Scientist: The starting design is an antibody Fv against the HepT-like ribonuclease domain-containing protein of Dermacoccus barathri.

The target is: MSPTGRTPAENVEEARYHVQFVVTYLDEPATQVATNAIAMRLSAALEAISALPVEMRDRVCMGEWMEMWGMRKRIAHGYALTDGRLLRTTAERDVPTLLTRLAAELT

The antibody is: VH: EVKLVESGGGLVKPGGSLKLSCAASGFTLNNNALSWVRQSPEKRLEWVAEVTGKGKNKYYPDTVTGRFTISRDNAKNILYLEMSSLRSEDTAMYYCTRDVWHGGLPLGMEYWGQGTLVTVSA VL: DILLTQSPASLSASVGETVTITCRASENVLDVFAWYQQKQGKSPQLLVYNEDNLAEGVPSRFSGSGSDTQFSLKINTLQPEDFGTYYCQHLLSTPITFGGGTKLEIK

In silico complex, binder last:
């Protein structure tokens, strides 16, 4: 049982729920509203992933957990809300794979 | 091996236009962002454009916004920079670069071409 | 825009000496920061990314350090091939900017 009282499966589903919307937002025009939505969804997803057992977290993140967690710090400092370059570039590259791997953990 | 080769530079008069190309080869499975960086005769480096892996999002500094357009053709692995309303301060060696990313962390501009020279002179 | 100020602008040192080049950012760059080496007649080459990680093939006599707004590149035991110009860069937000460069000359 994680410190939050959620099971690993519950945290995976929480992360998957948020991440699925990021894929949709990346297909929309790059407005400030869409960029803010991506930032909020990724931050929530990374929080849920942070509560996973280490082996599961590393599997979902393909060994890049510390780098992905660093993105949450950058979102919290608001740079992602200024122009969205780093946030959108990262999400476009990594989020589709992250979504697939989260879904695989639920089977 | 990743290899970037720029072409299309030359001499133009102020107000003129040029289109630069960068042929990329040795691609892996990742669609990384691509950029143009220029180096002035005074050796100052300036980033002038970036395009995301799918080509959807494009970024520019104020110094070139409205005059330069970056684009990519992923089927041909070619990056372009269309330059218009050229000024003498646009004289520079233009480098094509590829960013490498892991998680939310850019590794920097790990791959650079050899550059193509653009000279804007009356 | 985030301004990067390098110092010194030029530096002379002997083979075997240890030198340090500094770069100051006008705003916190959240360690999204890199160093480049450019030898005369060549393209820049990545040395250090994410403030303290050595790029592939870079000798261990190079090291990066710092955080937030103040960063250093240290070169232990200078070799003849270390001659050239060094640039710092942030990649946090638009515009990506470089420092003005530090020319390292070997005495």
């Amino acid at each position: 049982m994680s410190p939050t009282g959620r099971t690993p499966a519950e945290n995976v589903e929480e992360a998957r729920y948020h991440v699925q919307f990021v894929v949709t937002y990346l297909d929309e025009p790059a407005t400030q509203v869409a960029t803010n939505a991506i930032a909020m969804r990724l931050s929530a997803a990374l929080e849920a992933i942070s509560a996973l057992p280490v082996e599961m977290r590393d599997r979902v993140c393909m060994g890049e957990w510390m780098e992905m967690w660093g993105m949450r710090k950058r979102i919290a400092h608001g740079y992602a809300l200024t122009d969205g370059r780093l946030l959108r570039t990262t999400a476009e590259r990594d989020v589709p794979t992250l979504l697939t791997r989260l879904a695989a953990e639920l089977t | 091996e990743v290899k970037l080769v720029e072409s299309g530079g030359g001499l133009v008069k102020p107000g003129g236009s040029l289109k630069l190309s960068c042929a990329a080869s040795g691609f892996t499975l990742n669609n990384n962002a691509l950029s143009w960086v220029r180096q002035s005769p005074e050796k100052r480096l300036e980033w002038v454009a970036e395009v995301t892996g799918k080509g959807k999002n494009k970024y520019y500094p104020d110094t070139v916004t409205g005059r330069f357009t970056i684009s990519r053709d992923n089927a041909k692995n070619i990056l372009y920079l269309e330059m218009s309303s050229l000024r003498s301060e646009d004289t520079a060696m233009y480098y094509c670069t590829r960013d490498v990313w892991h998680g939310g962390l850019p590794l920097g501009m790990e791959y650079w071409g050899q550059g193509t020279l653009v000279t804007v002179s009356a | 825009d985030i301004l990067l100020t390098q110092s010194p602008a030029s530096l002379s040192a002997s083979v075997g000496e240890t030198v340090t080049i500094t770069c100051r950012a006008s705003e916190n760059v959240l360690d999204v920061f890199a160093w480049y080496q450019q030898k005369q007649g060549k393209s820049p080459q990545l040395l250090v990314y994410n403030e303290d990680n050595l790029a592939e093939g870079v000798p261990s006599r190079f090291s990066g350090s710092g955080s937030d707004t103040q960063f250093s590149l240290k070169i232990n035991t200078l070799q003849p091939e270390d001659f050239g110009t060094y640039y710092c860069q942030h990649l946090l937000s638009t515009p990506i900017t470089f420092g003005g460069g530090t020319k390292l000359e070997i005495k």

How does it sit?

Colleague: All structures and binding effects here come from computational prediction, not from experiments. Numbering runs sequentially along each chain; antibody residues carry VH or VL, and the rest are the target's.

The site is mostly helical. In CDR-H3, VH W101 lies against L86, T89 and R93, and the following residues hydrogen-bond to E64 and R74. CDR-H2 reaches D27 and E92. R85 forms a salt bridge with VH E50 and touches VH Y59 and VL I96, while VL L30 covers R74, H77 and Y79.

Scientist: What happens in the first trial, VL L92→D?

Colleague: It is predicted to impair binding. Leucine rests against Y79, and with aspartate the antibody cannot be placed reliably. A charge probably suits this aromatic neighbour poorly.

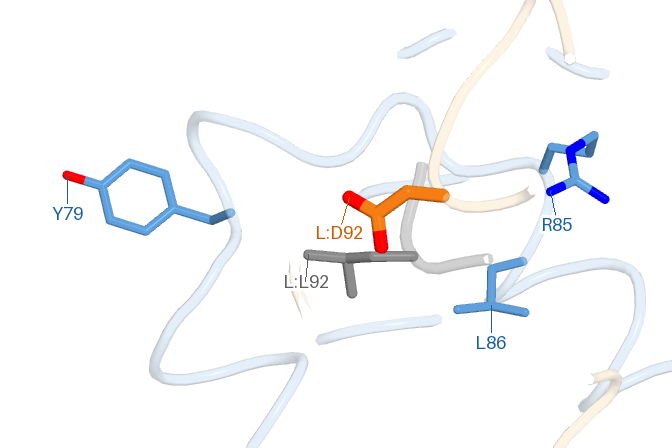
VL L92→D is shown near Y79, R85 and L86, with the old side chain gray, the new one orange and target residues blue. In every panel, a dashed line is a polar contact in that particular model; the text follows the consensus of the predictions, so the two can differ.

Scientist: And next door, VL S93→W?

Colleague: Predicted binding stays about the same. Serine grazes D83 and R85, whereas tryptophan leans on T82, and VL N50 gains a hydrogen bond to R74. The starting design remains the current lead.

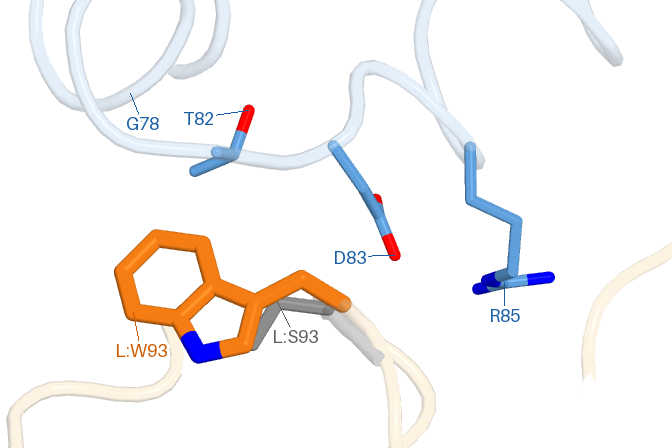
VL S93→W is shown with target T82, D83 and R85.

Scientist: What about VH K54→R/D99→Q?

Colleague: The pair is predicted to improve binding and is carried forward. Arginine keeps lysine's contact with E92, adding a backbone hydrogen bond to it and a salt bridge to D27. VH T52 also settles against E92. Glutamine just reaches R85, where aspartate had no stable target contact. Arginine plausibly suits this acidic patch, but neither mutation is tested alone.

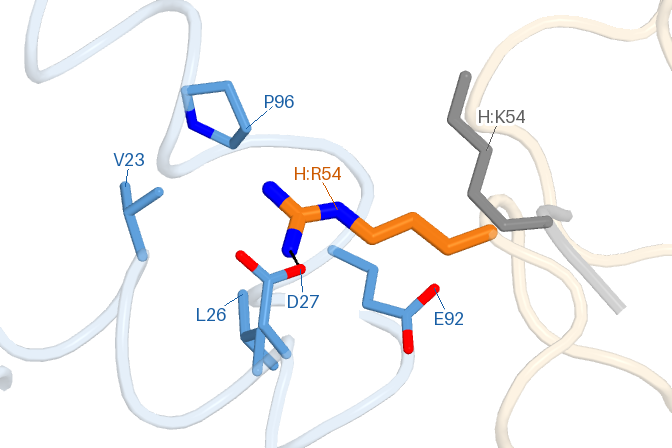
VH K54→R is shown with target L26, D27 and E92.

Scientist: How does VH L105→V / VL E27→M fare?

Colleague: It leaves predicted binding essentially unchanged and is not kept. Valine touches R74 where leucine touched E67, and methionine lies more fully against Y79 than glutamate did. CDR-H2 loses contacts with E92 and the salt bridge to D27, which may offset any gain.

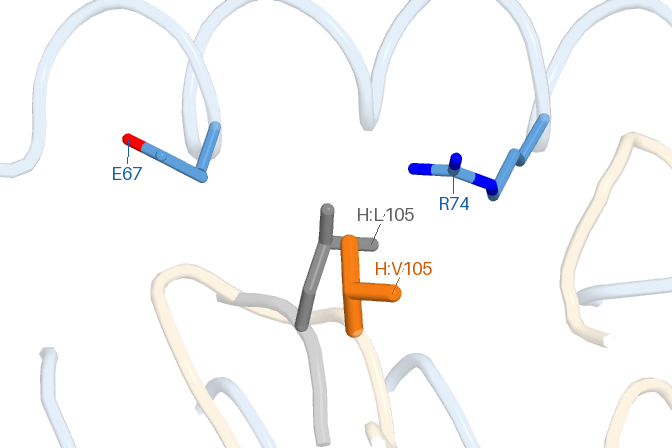
VH L105→V is shown with target E67 and R74.

Scientist: What comes of VH Y59→D/G103→Y?

Colleague: Together they are predicted to impair binding severely. In the current lead, VH Y59 rests on R85, and the backbone of VH G103 hydrogen-bonds to E64 and M68. The mutant has no dependable placement, so its contacts cannot tell us which mutation is responsible.

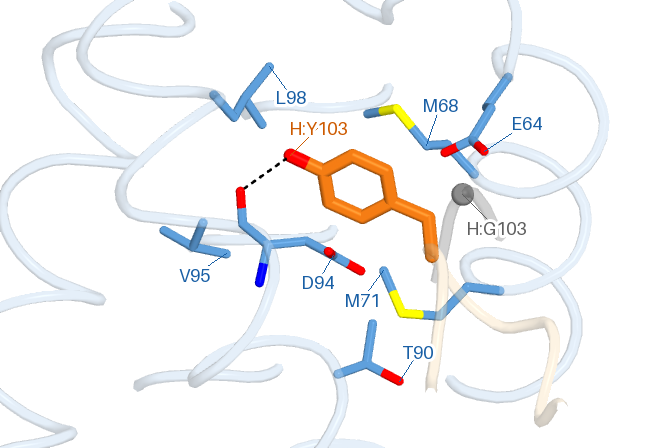
VH G103→Y is shown with target E64, M68, T90 and D94.

Scientist: And VL L92→F?

Colleague: That is expected to impair binding. Leucine's packing against Y79 gives way to glancing contacts with Y79, T82, R85 and L86, and VH loses hydrogen bonds to E64 and E92. Since phenylalanine is also hydrophobic, shape seems to matter here.

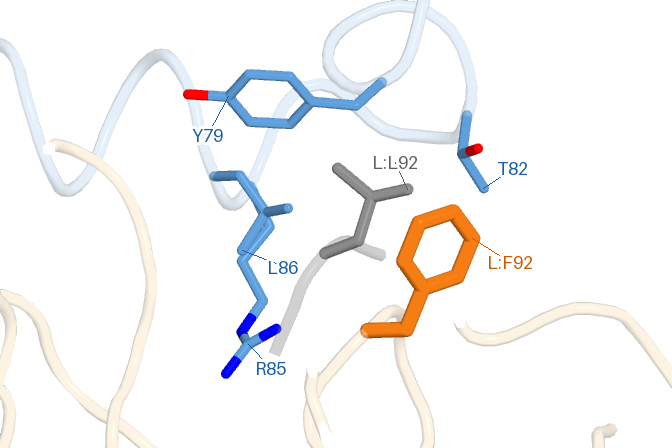
VL L92→F is shown with target Y79, T82, R85 and L86.

Scientist: What does VH G53→Y do?

Colleague: It makes little difference to predicted binding, so glycine stays. The ring lies against T89 and R93, but glycine's backbone hydrogen bond to E92 goes, as does the bond from VH H102 to E64. It looks like an even trade.

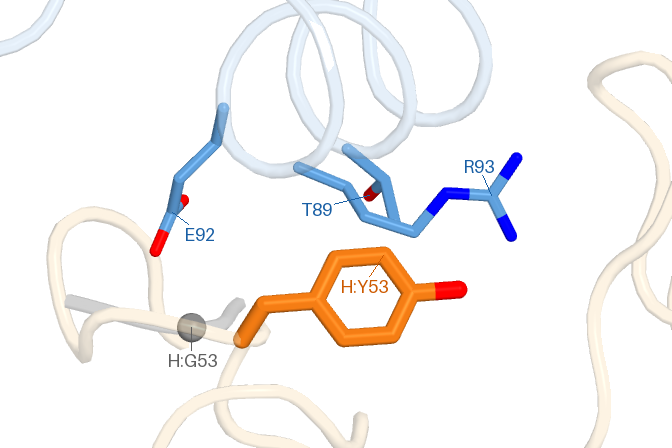
VH G53→Y is shown with target T89, E92 and R93.

Scientist: And VH G103→F?

Colleague: This mutation is predicted to improve binding greatly, and it joins the current lead. The backbone still bonds to E64, while the ring nestles among M68, T90, D94, V95 and L98. It probably fills a largely nonpolar pocket that glycine leaves empty. Elsewhere, VH H102 switches its hydrogen bond from E64 to E67, and VH K56 gains bonds to the backbone of L26 and E28.

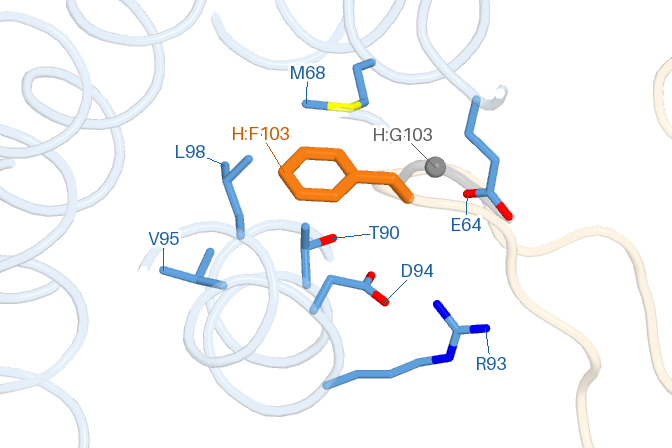
VH G103→F is shown with target M68, T90, D94, V95 and L98.

Scientist: What about the neighbouring VH G104→S?

Colleague: The prediction is that it impairs binding sharply. Serine keeps glycine's backbone bond to R74, adds one to the backbone of E67, and touches E67 and M71. Contacts from VH K56 to E28 and VL T94 to R85 disappear. That hardly explains so large a drop; perhaps the loop needs a backbone shape that glycine adopts more easily.

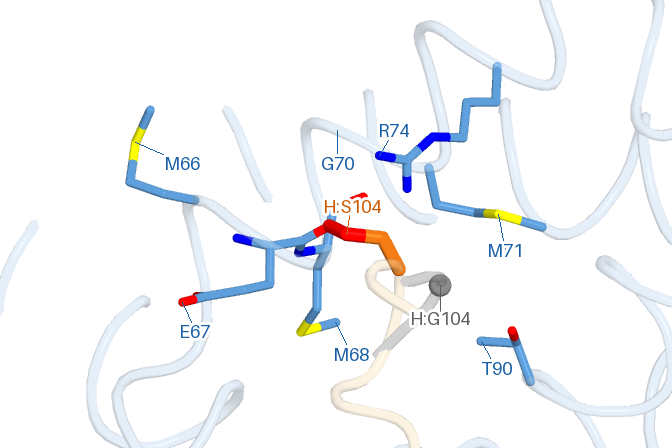
VH G104→S is shown with target E67, M71 and R74.

Scientist: How does VH K56→R turn out?

Colleague: Modelled binding holds level, and lysine stays. Lysine hydrogen-bonds to the backbone of L26 and E28, while arginine bonds to L26 and rests against it. Either long, basic side chain seems adequate.

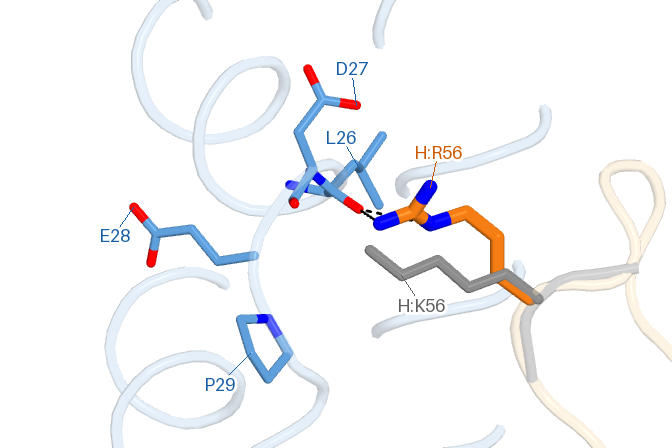
VH K56→R is shown with target L26, D27 and E28.

Scientist: And VH N32→Q?

Colleague: No real change in binding is predicted, so it is not adopted. Asparagine has no consistent target contact, and the longer glutamine only brushes R93.

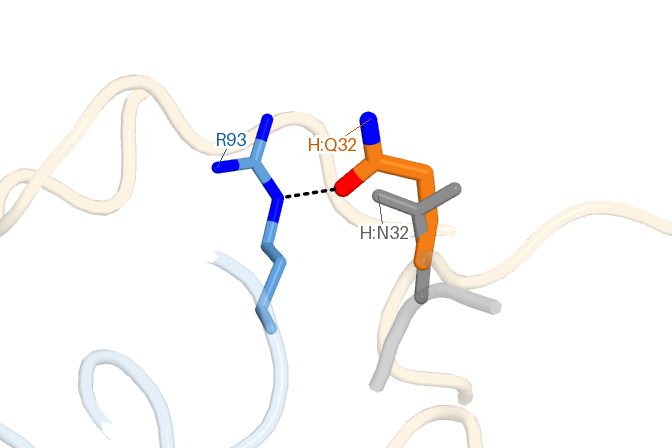
VH N32→Q is shown with target R93.

Scientist: What happens with VH W101→D / VL L92→F?

Colleague: The combination is predicted to impair binding. Tryptophan covers L86, T89 and R93, whereas aspartate scarcely reaches R93. VL L92 touches H77 in the current lead, and phenylalanine adds Y79 and L86. Losing the broad tryptophan ring is plausibly costly, but the VL mutation was unfavorable alone earlier, so both may contribute.

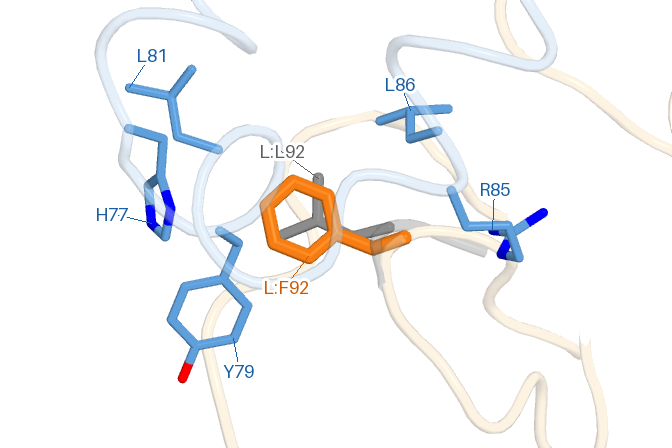
VL L92→F is shown with target H77, Y79 and L86.

Scientist: What about VH A33→V?

Colleague: It is predicted to improve binding and is carried forward. Alanine makes no lasting contact, and valine only skims T89 and R93. However, the CDR-H3 backbone gains hydrogen bonds, from VH H102 to R93 and from VH G104 to D94. The extra bulk may act indirectly, helping to seat that loop.

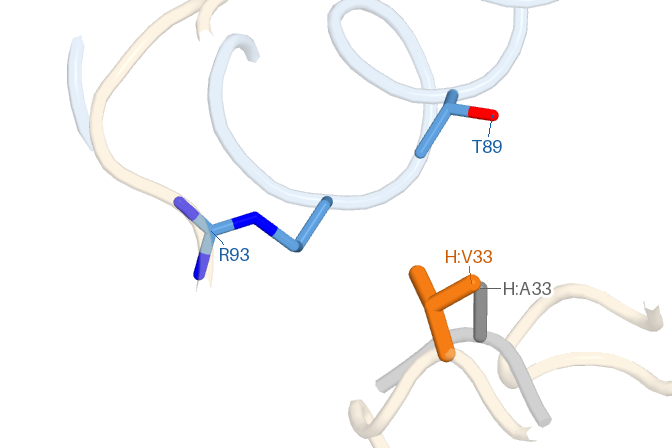
VH A33→V is shown with target T89 and R93.

Scientist: And VL N28→L?

Colleague: Expected binding is much the same, so asparagine stays. Both residues lie against H77 and hydrogen-bond to it, leucine through its backbone, which may make up for losing the side-chain amide.

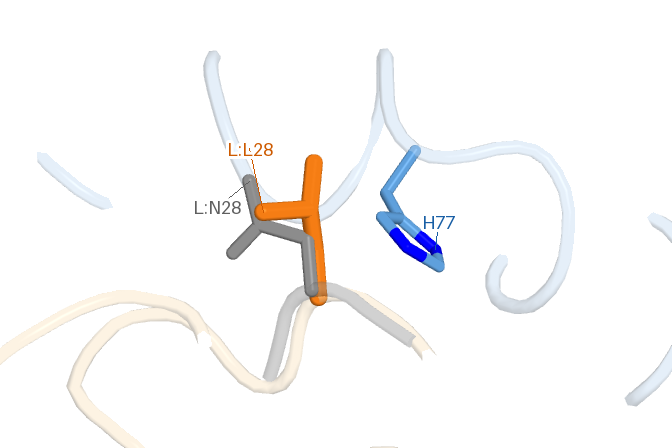
VL N28→L is shown with target H77.

Scientist: How does VH R54→Y/W101→Y fare?

Colleague: This pair is predicted to impair binding badly. VH Y54 loses arginine's hold on D27 and E92, salt bridge included. VH Y101 still meets T89 and R93, but lacks tryptophan's packing against R85 and L86 and its backbone bond to R93. With both patches disturbed, the cost cannot be assigned to either mutation.

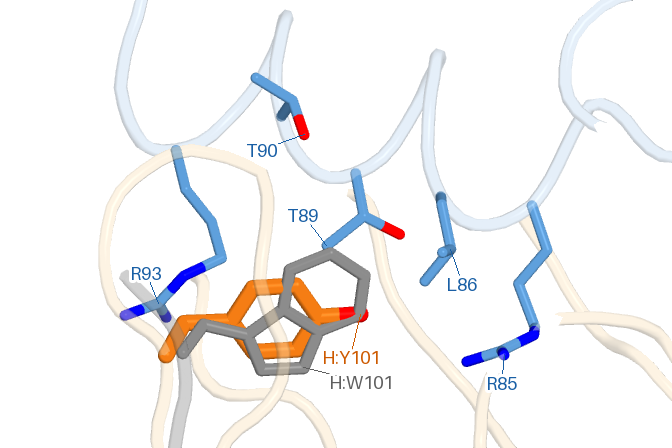
VH W101→Y is shown with target R85, L86, T89 and R93.

Scientist: What does VH F103→Y do?

Colleague: Adding that hydroxyl is predicted to impair binding. The ring keeps M68, T90 and D94 but exchanges L98 for E67 and M71. The bonds from VH H102 to E67 and VH G104 to D94 also go. A polar tip probably sits less comfortably in this pocket and shifts the loop.

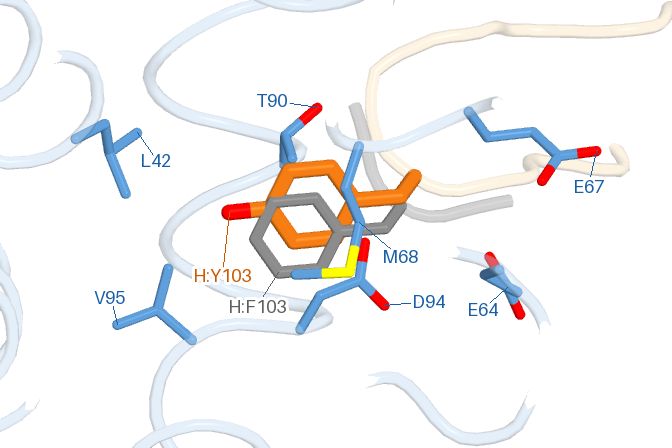
VH F103→Y is shown with target E67, M68, T90 and D94.

Scientist: And VH F103→Y / VL S93→F?

Colleague: These are predicted to impair binding markedly. Tyrosine again loses L98, and now the backbone bond to E64 too. VL F93 touches T82 where serine touched Y79, and VH H102 loses contacts with E64, E67 and R93. The VL mutation seems to add to the cost in this setting, although tryptophan there was tolerated in the starting design.

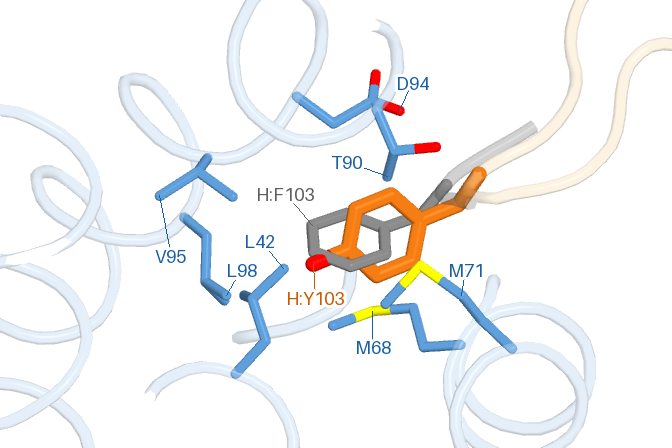
VH F103→Y is shown with target M68, M71, T90 and D94.

Scientist: What about VH H102→S?

Colleague: Predicted binding barely moves, and histidine stays. Serine keeps the contact with E67 and the backbone bond to R93, while giving up the hydrogen bond to E67 and the packing against E64. VH Y59 gains a bond to R88. The histidine ring appears dispensable.

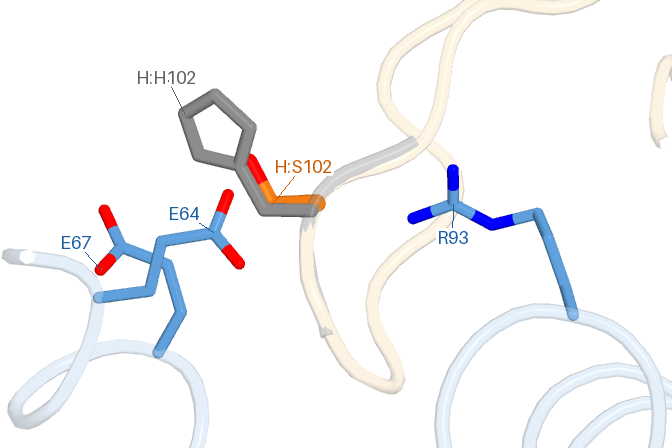
VH H102→S is shown with target E64, E67 and R93.

Scientist: Which design comes out best overall?

Colleague: The one carrying VH A33→V/K54→R/D99→Q/G103→F. It is predicted to bind far better than the start, with a confidently modelled interface.

Its sequence is: VH: EVKLVESGGGLVKPGGSLKLSCAASGFTLNNNVLSWVRQSPEKRLEWVAEVTGRGKNKYYPDTVTGRFTISRDNAKNILYLEMSSLRSEDTAMYYCTRQVWHFGLPLGMEYWGQGTLVTVSA VL: DILLTQSPASLSASVGETVTITCRASENVLDVFAWYQQKQGKSPQLLVYNEDNLAEGVPSRFSGSGSDTQFSLKINTLQPEDFGTYYCQHLLSTPITFGGGTKLEIK

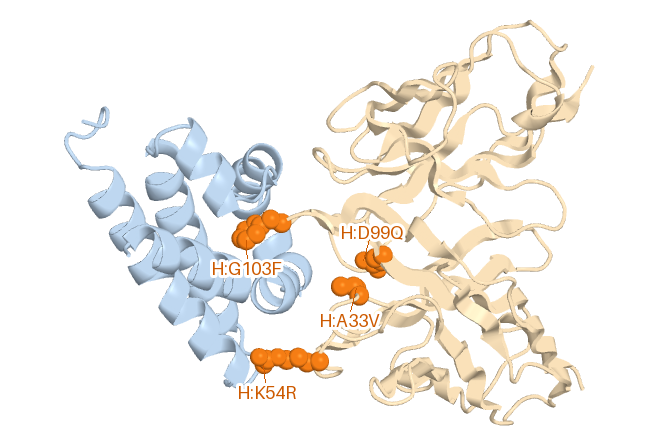
The whole final complex is shown with the target pale blue, the antibody pale orange and the side chains that differ from the start as orange spheres.

Scientist: So what does this target want from a binder?

Colleague: Most clearly, the predictions favor phenylalanine at VH 103, a nonpolar ring for the pocket lined by M68, T90, D94 and L98. Around it they favor glycine at VH 104 and valine at VH 33, probably for the loop's shape and seating. Paired mutations suggest keeping the broad VH W101 over L86, T89 and R93, the basic VH R54 by acidic D27 and E92, and the neutral VH Q99 by R85. Leucine is preferred at VL 92, beside Y79. The salt bridge from VH E50 to R85 is present in both starting and final designs, though no trial tests it.

The predictions argue against tyrosine at VH 103, serine at VH 104, and aspartate or phenylalanine at VL 92. The swaps tried at VH 32, 53, 56 and 102 and VL 28 change little. Added contacts alone do not reliably improve predicted binding; the favored side chains suit their patch while leaving most of the surrounding hydrogen bonds in place.